# Fitting a minibinder to a DUF2750 protein

A tryptophan in a loop, with a glutamate beside it, marks this site on the target, a DUF2750 domain-containing protein from Bacillales. The site also includes a face of strands, an acidic patch and a lysine-rich N-terminal segment.

Target sequence: MKIQKKLPKYKLQPLRIPSGWETSYNSLTELDPELLNKDDYDKWLNFTEDLLQIKNSKKNILLDVGWYPEADPEGVYGLDVVEDFNWENPVTSFETKQKGELIEKIELLMWQLS

Starting binder, with 87 residues and four helices: QKKLYKASKKLLEVIRNAPPENLEARLLWKKIELDFYQARKEDPNIKGPQPFEDALLWSQRQGSSIDEIIENTEKVISALEKRLARA

The predicted pose of the binder on its target:
């Protein structure tokens, strides 16, 4: 079997995105870090510091999601809520190893900040 | 002296928006990110592209030193290079 220069493609994680919000970047896949073996090295390469960015342009709010440290099985998802491009002082920061908890938080924040 | 992190905003956006499975683009992105961290370590007043500033701030809030951040970035680069060499 030839090993491709590209990783296998995985489906993106479905998100319930309410009116007023749009993704500007999305590489958050269906892969669940709690279901992976720590030696699934190719799969861990999908866990980058740049997974998802969703914005509400009318309210000037940005949700930014990544995994840190990148590709590290011991890492965590991080979620920042940024208002008015104030990256130095996010309104909310949240971390979790659990994909379910992350998705619930992303969707909750979008509804709360709408 | 080559300053990769000073690449144009347009070029950086193209690299960032490559499909996530594109290992060559991801390797280039991490090399640019590493260059920024090394520059910031040498001169704390240096500013870089916003995605790298955001990643740096997040890691520092989690208690990582700049040296630990550089080390992790180097590990990711090595992992990507090894994977590409196997292809």
């Amino acid at each position: 079997m030839k090993i491709q220069k590209k990783l296998p493609k995985y489906k993106l994680q479905p998100l319930r995105i309410p009116s007023g919000w749009e993704t500007s970047y999305n590489s958050l896949t269906e892969l669940d870090p709690e279901l992976l073996n720590k030696d699934d090295y190719d799969k861990w390469l999908n866990f980058t510091e740049d997974l998802l960015q969703i914005k509400n342009s009318k309210k000037n709010i940005l949700l930014d999601v990544g995994w840190y440290p990148e590709a590290d099985p011991e890492g965590v998802y991080g979620l920042d809520v940024v208002e008015d491009f104030n990256w130095e002082n996010p309104v909310t920061s949240f971390e979790t190893k659990q994909k379910g908890e992350l998705i619930e938080k992303i969707e909750l924040l979008m509804w709360q900040l709408s | 002296q080559k300053k990769l992190y000073k690449a144009s905003k347009k070029l950086l956006e193209v690299i960032r928006n490559a499909p996530p499975e594109n290992l060559e683009a991801r390797l280039l992105w991490k090399k640019i990110e590493l260059d920024f961290y090394q520059a910031r370590k040498e001169d704390p007043n240096i500013k870089g592209p916003q995605p790298f500033e955001d990643a740096l701030l997040w890691s520092q809030r989690q208690g990582s030193s700049i040296d630990e951040i550089i080390e992790n970035t180097e590990k990711v680069i090595s992992a990507l290079e090894k994977r590409l060499a196997r292809a």

All structures and binding effects here come from a computer model's assessment of the interface, with nothing measured. Each round compares a variant with the parent sequence, meaning the best design so far.

## The N-terminal segment and acidic patch

What do L23R and R26T do in binder helix 2? They make predicted binding far weaker, and the variant has no reliable pose. In the parent sequence, L23 rests against target K5 and L7, while R26 hydrogen-bonds to the backbone of target L45 and pairs with target E70. Putting positive charge beside a lysine and removing arginine's reach could both hurt.

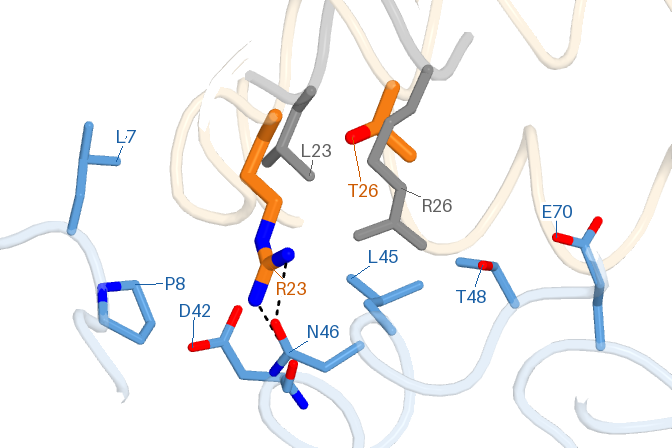
L23R and R26T near target L7, L45 and E70, with old side chains gray, new ones orange and target residues blue. Here and below, any dashes link polar atoms that lie close in one sampled model; the text counts only contacts that most of the models share.

How does the binder fare with S64A in a loop and R83I in helix 4? Predicted binding is much weaker, with no dependable placement. S64 only grazes target Y68, whereas R83 forms a salt bridge with target D42 and a hydrogen bond to the backbone of target Q4. Isoleucine's side chain can make neither, so R83I is the likelier cause, though it is not tested alone.

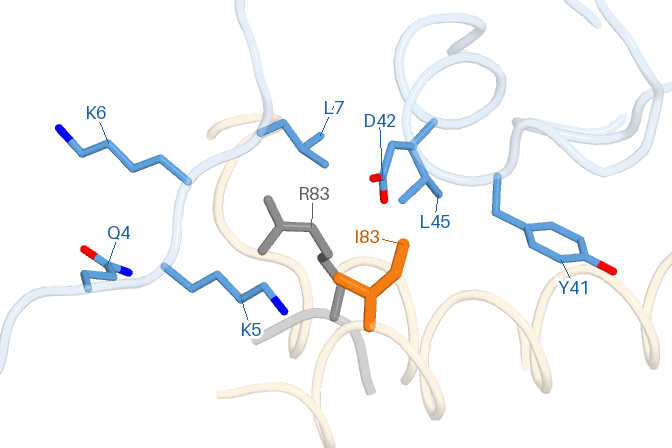
R83I beside target Q4, L7 and D42.

What follows from E24G in helix 2? Predicted binding is weaker, and the pose is uncertain. Glycine cannot keep the glutamate's salt bridge to target K5, and its flexibility may also loosen the helix.

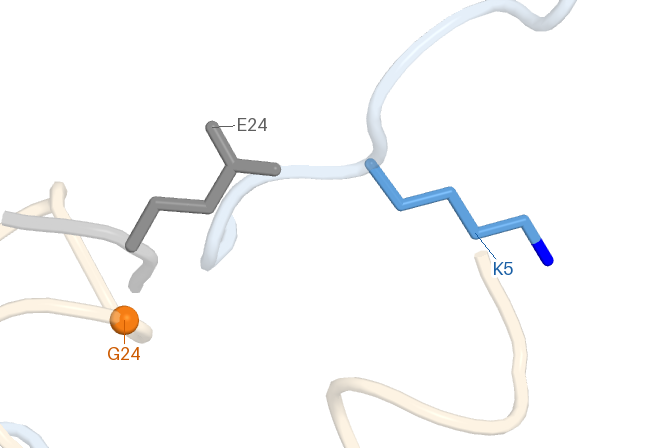
E24G beside target K5.

What if K30R in helix 2 accompanies the loop replacement S64I? The pair gives far weaker predicted binding and no trustworthy pose. K30 bridges target E49 and E70, and arginine's broader tip may fit them poorly despite its matching charge. Alternatively, the binder loop may need its serine, which both variants at position 64 remove.

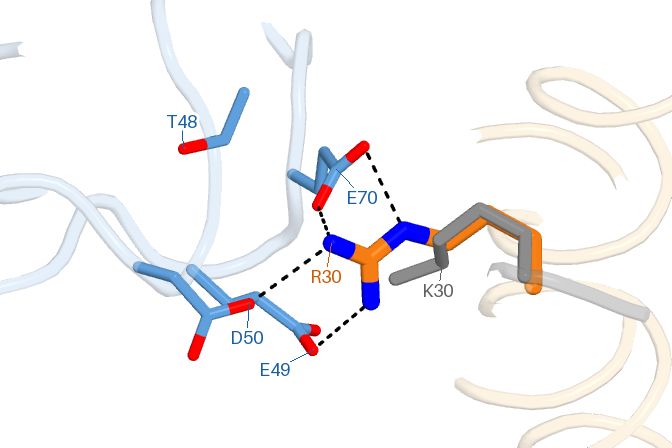
K30R near target E49, D50 and E70.

How does R16K in helix 1 compare? Its predicted binding is weaker, with the placement unresolved. R16 lies against target Y25 and forms a salt bridge with target D50. Lysine keeps the charge, which suggests that arginine's length or flat end matters here.

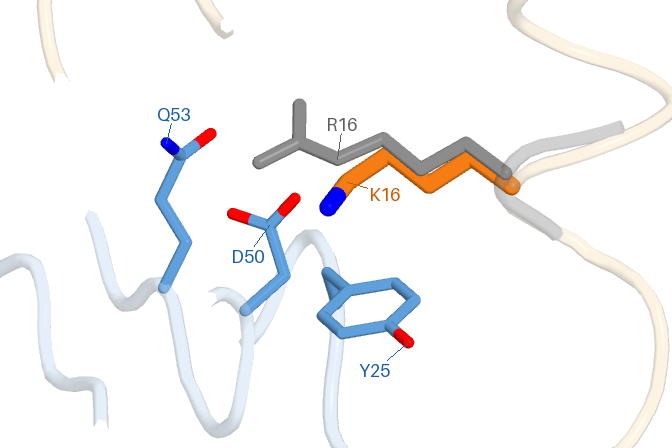
R16K laid onto the parent's pose, near target Y25, D50 and Q53.

## The strand face and surrounding loops

What comes of R61V in helix 3 with N72M in helix 4? Binding is predicted to be much weaker, and no clear pose emerges. R61 pairs with target D80 and touches target P90, while N72 just brushes target P69 and E70. Valine's lack of charge or methionine's extra length could be responsible.

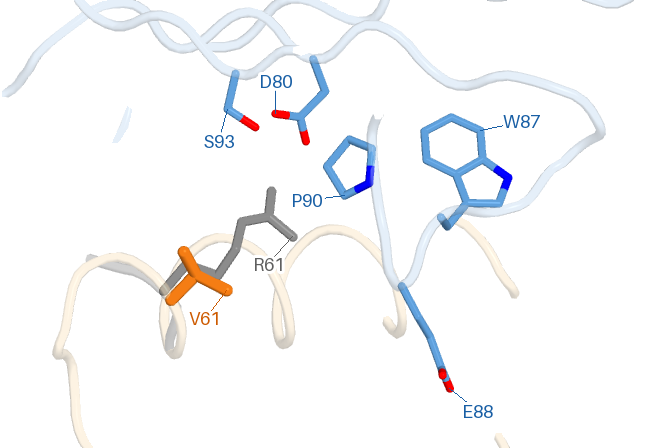
R61V laid onto the parent's pose, near target D80, P90 and S93.

What is the effect of L23Y in helix 2 plus P51D in helix 3? Weaker binding is predicted, without a reliable pose. Tyrosine may be too large for leucine's place against target K5 and L7. P51 lightly touches target D50, so an aspartate there could also bring like charges together.

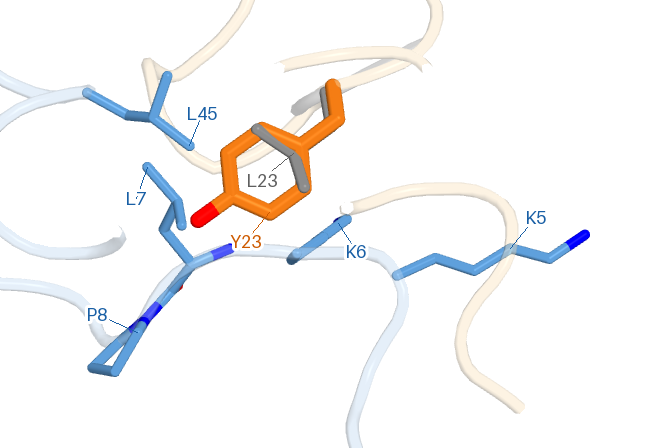
L23Y laid onto the parent's pose, near target K5 and L7.

Does the loop replacement E21D change anything? Predicted binding becomes weaker, and the pose is in doubt. E21 lies along target K6, L7 and K9 and shares a backbone hydrogen bond with that leucine. Aspartate has the same charge but is one carbon shorter, so it may cover this stretch less well.

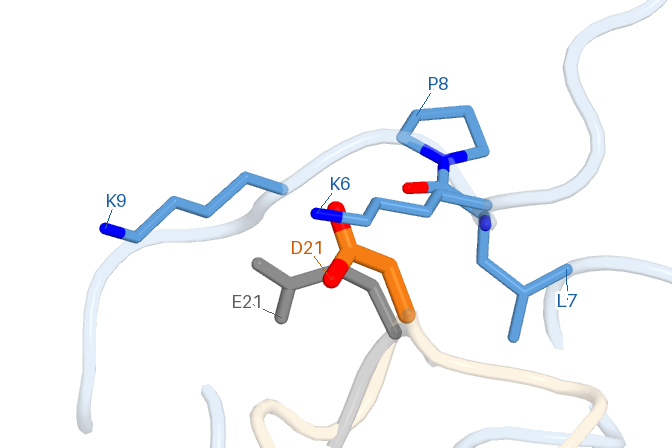
E21D laid onto the parent's pose, beside target K6, L7 and K9.

How do R26S and K30N act together in helix 2? They leave predicted binding far weaker, with no settled placement. Both original residues form salt bridges to target E70, and K30 also reaches target E49. Short, neutral side chains probably leave these acids without partners. The starting design is still the parent sequence.

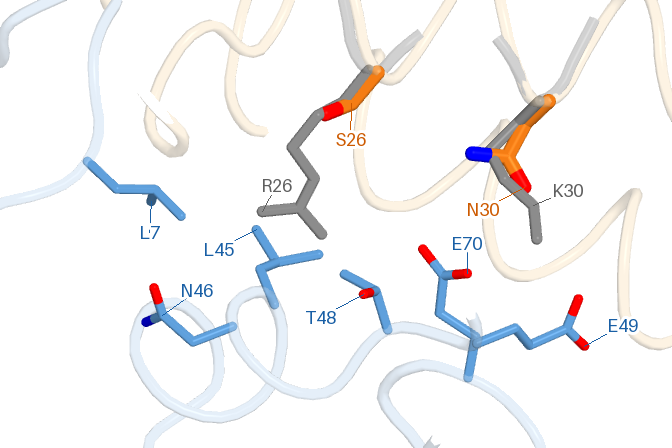
R26S and K30N laid onto the parent's pose, near target L45, E49 and E70.

## The tryptophan loop and neighbouring strands

What happens with D54T in helix 3? Predicted binding is far stronger, and the replacement enters the parent sequence. Threonine sits against target W87, as aspartate does, while binder W58 gains contact with target D80. Removing a negative charge near target D64 and E88 plausibly helps the helix settle on an acidic surface.

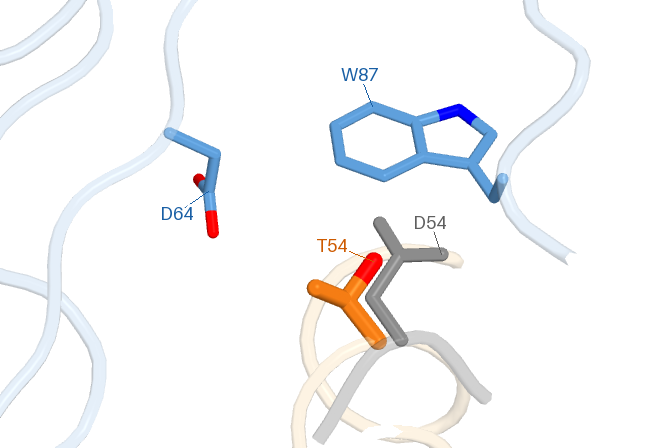
D54T beside target D64 and W87.

Where does Q62Y in helix 3 leave the design? Predicted binding is about the same, so it is not kept. Glutamine skims target E95, whereas tyrosine rests on target V76, and binder W58 adds contacts, including a hydrogen bond to target D80. Lost packing against target W87, E88 and D42 may offset these gains.

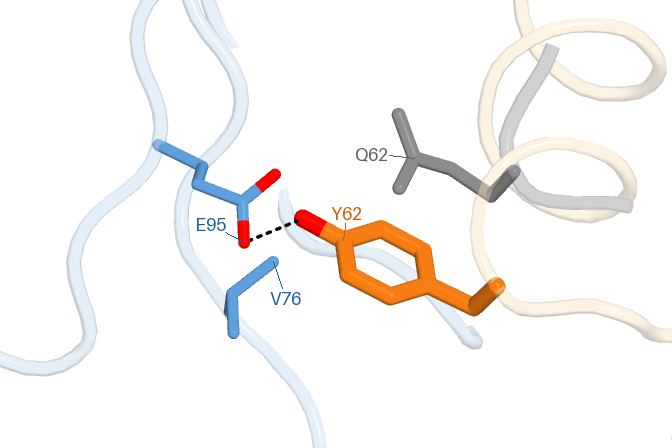
Q62Y near target V76 and E95.

What does W58K do in the same helix? It leaves predicted binding essentially unchanged, and the parent sequence keeps tryptophan. The ring spreads over target Y68, G78, D80 and E95. Lysine still touches target Y68 and D80, and adds a salt bridge to target D64 and a hydrogen bond to its backbone. Charge pairing seems to compensate for the smaller surface.

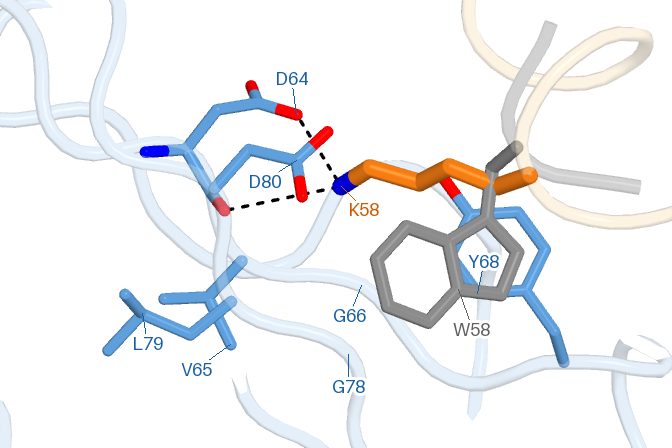
W58K among target D64, Y68, G78 and D80.

## The acidic patch and interface edges

How does K30Y in helix 2 combine with Q62H in helix 3? The result is weaker predicted binding, and neither is kept. Y30 hydrogen-bonds to target E70 but gives up lysine's salt bridges to target E49 and E70, and binder R26 loses its own salt bridge too. H62 gains packing on target V76 and a hydrogen bond to target E95. The lost charge pairs are the likelier cause, although the replacements are not separated.

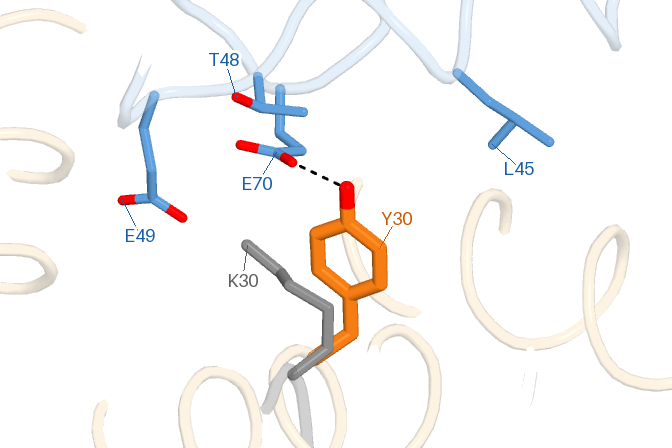
K30Y near target L45, E49 and E70.

What about N17E in helix 1 with A87Q at the binder's C-terminus? Predicted binding is stronger, and both are carried forward. E17 makes no steady contact where asparagine grazes target Y25, and Q87 touches target K5 as alanine does. Elsewhere, binder R16 and W58 gain hydrogen bonds to target Y25 and D80 respectively, while binder T54 leaves target W87. The contacts of the replaced residues themselves do not explain the gain.

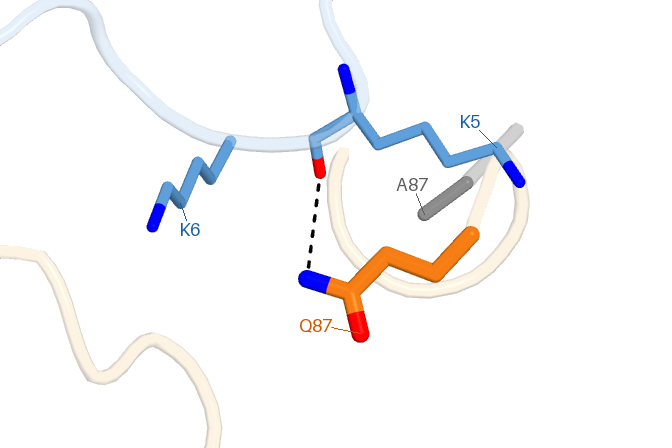
A87Q near target K5 and K6, with the parent laid onto the variant's pose.

How does the design respond to N72Y in helix 4? Its predicted binding is much weaker, so asparagine stays. In this parent sequence, N72 hydrogen-bonds to the backbone of target E70. Tyrosine instead presses against target Y68 and P69, and binder R16 loses its hydrogen bond to target Y25. The bulky ring may shift the whole binder, a reading consistent with the earlier pair containing N72M.

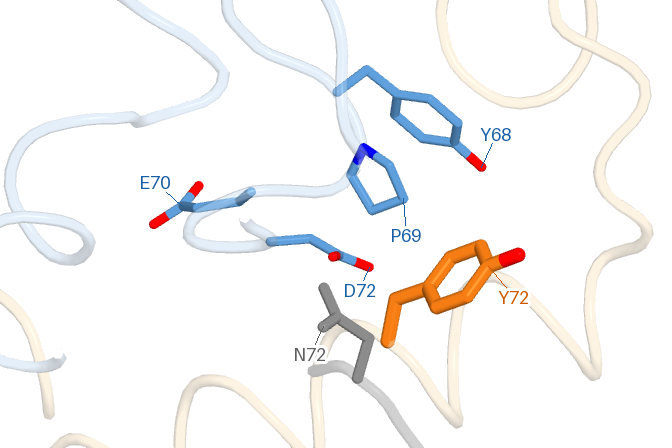
N72Y beside target Y68, P69 and E70.

What do S59L and R61K bring to helix 3? Stronger binding is predicted, and both join the parent sequence. Leucine packs against target P69, which serine only brushes. Position 61 is by now marginal, with either side chain just grazing target S93. Binder W29 gains contact with target D50, and binder Q62 moves its hydrogen bond from target E95 to the backbone of target Y68, while binder N72 loses its bond to target E70. Leucine's nonpolar contact is a plausible contributor, but neither replacement is tested alone.

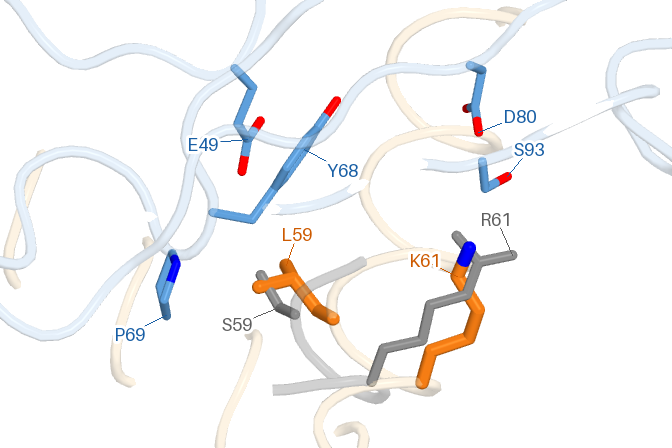
S59L and R61K near target Y68, P69, D80 and S93.

## The whole interface

The best design overall carries N17E, D54T, S59L, R61K and A87Q, and its predicted binding is far stronger than that of the start.

Final sequence: QKKLYKASKKLLEVIREAPPENLEARLLWKKIELDFYQARKEDPNIKGPQPFETALLWLQKQGSSIDEIIENTEKVISALEKRLARQ

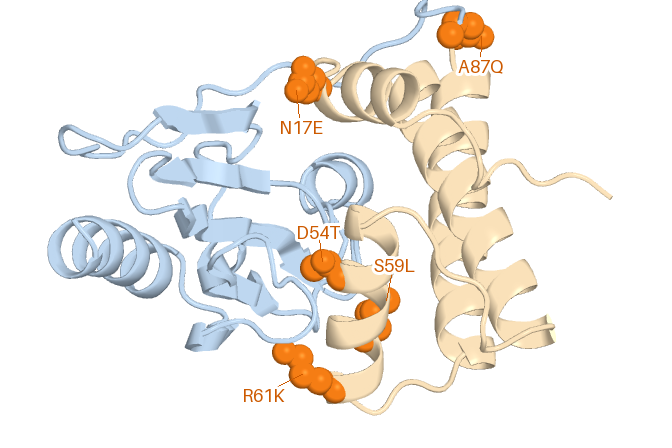
The final complex, with the target pale blue, the binder pale orange and side chains that differ from the start as orange spheres.

The predictions favor long, positive binder side chains facing the target's acids: R16 at target D50 and Y25, R26 and K30 at the target's E49 and E70 patch, and R83 at target D42. Along the target's lysine-rich segment, they favor binder glutamates at 21 and 24, and probably leucine at 23.

In binder helix 3, the clearest preference is neutral threonine over aspartate at 54. W58 covers the target's strand face, although lysine does about as well, and L59 is favored together with K61.

The predictions argue against shortening binder E21, putting glycine at 24, exchanging R16 for lysine or placing a bulky ring at 72. Removing the positive charge at binder positions 26, 30, 61 or 83 also looks unfavorable, though that evidence comes only from paired replacements.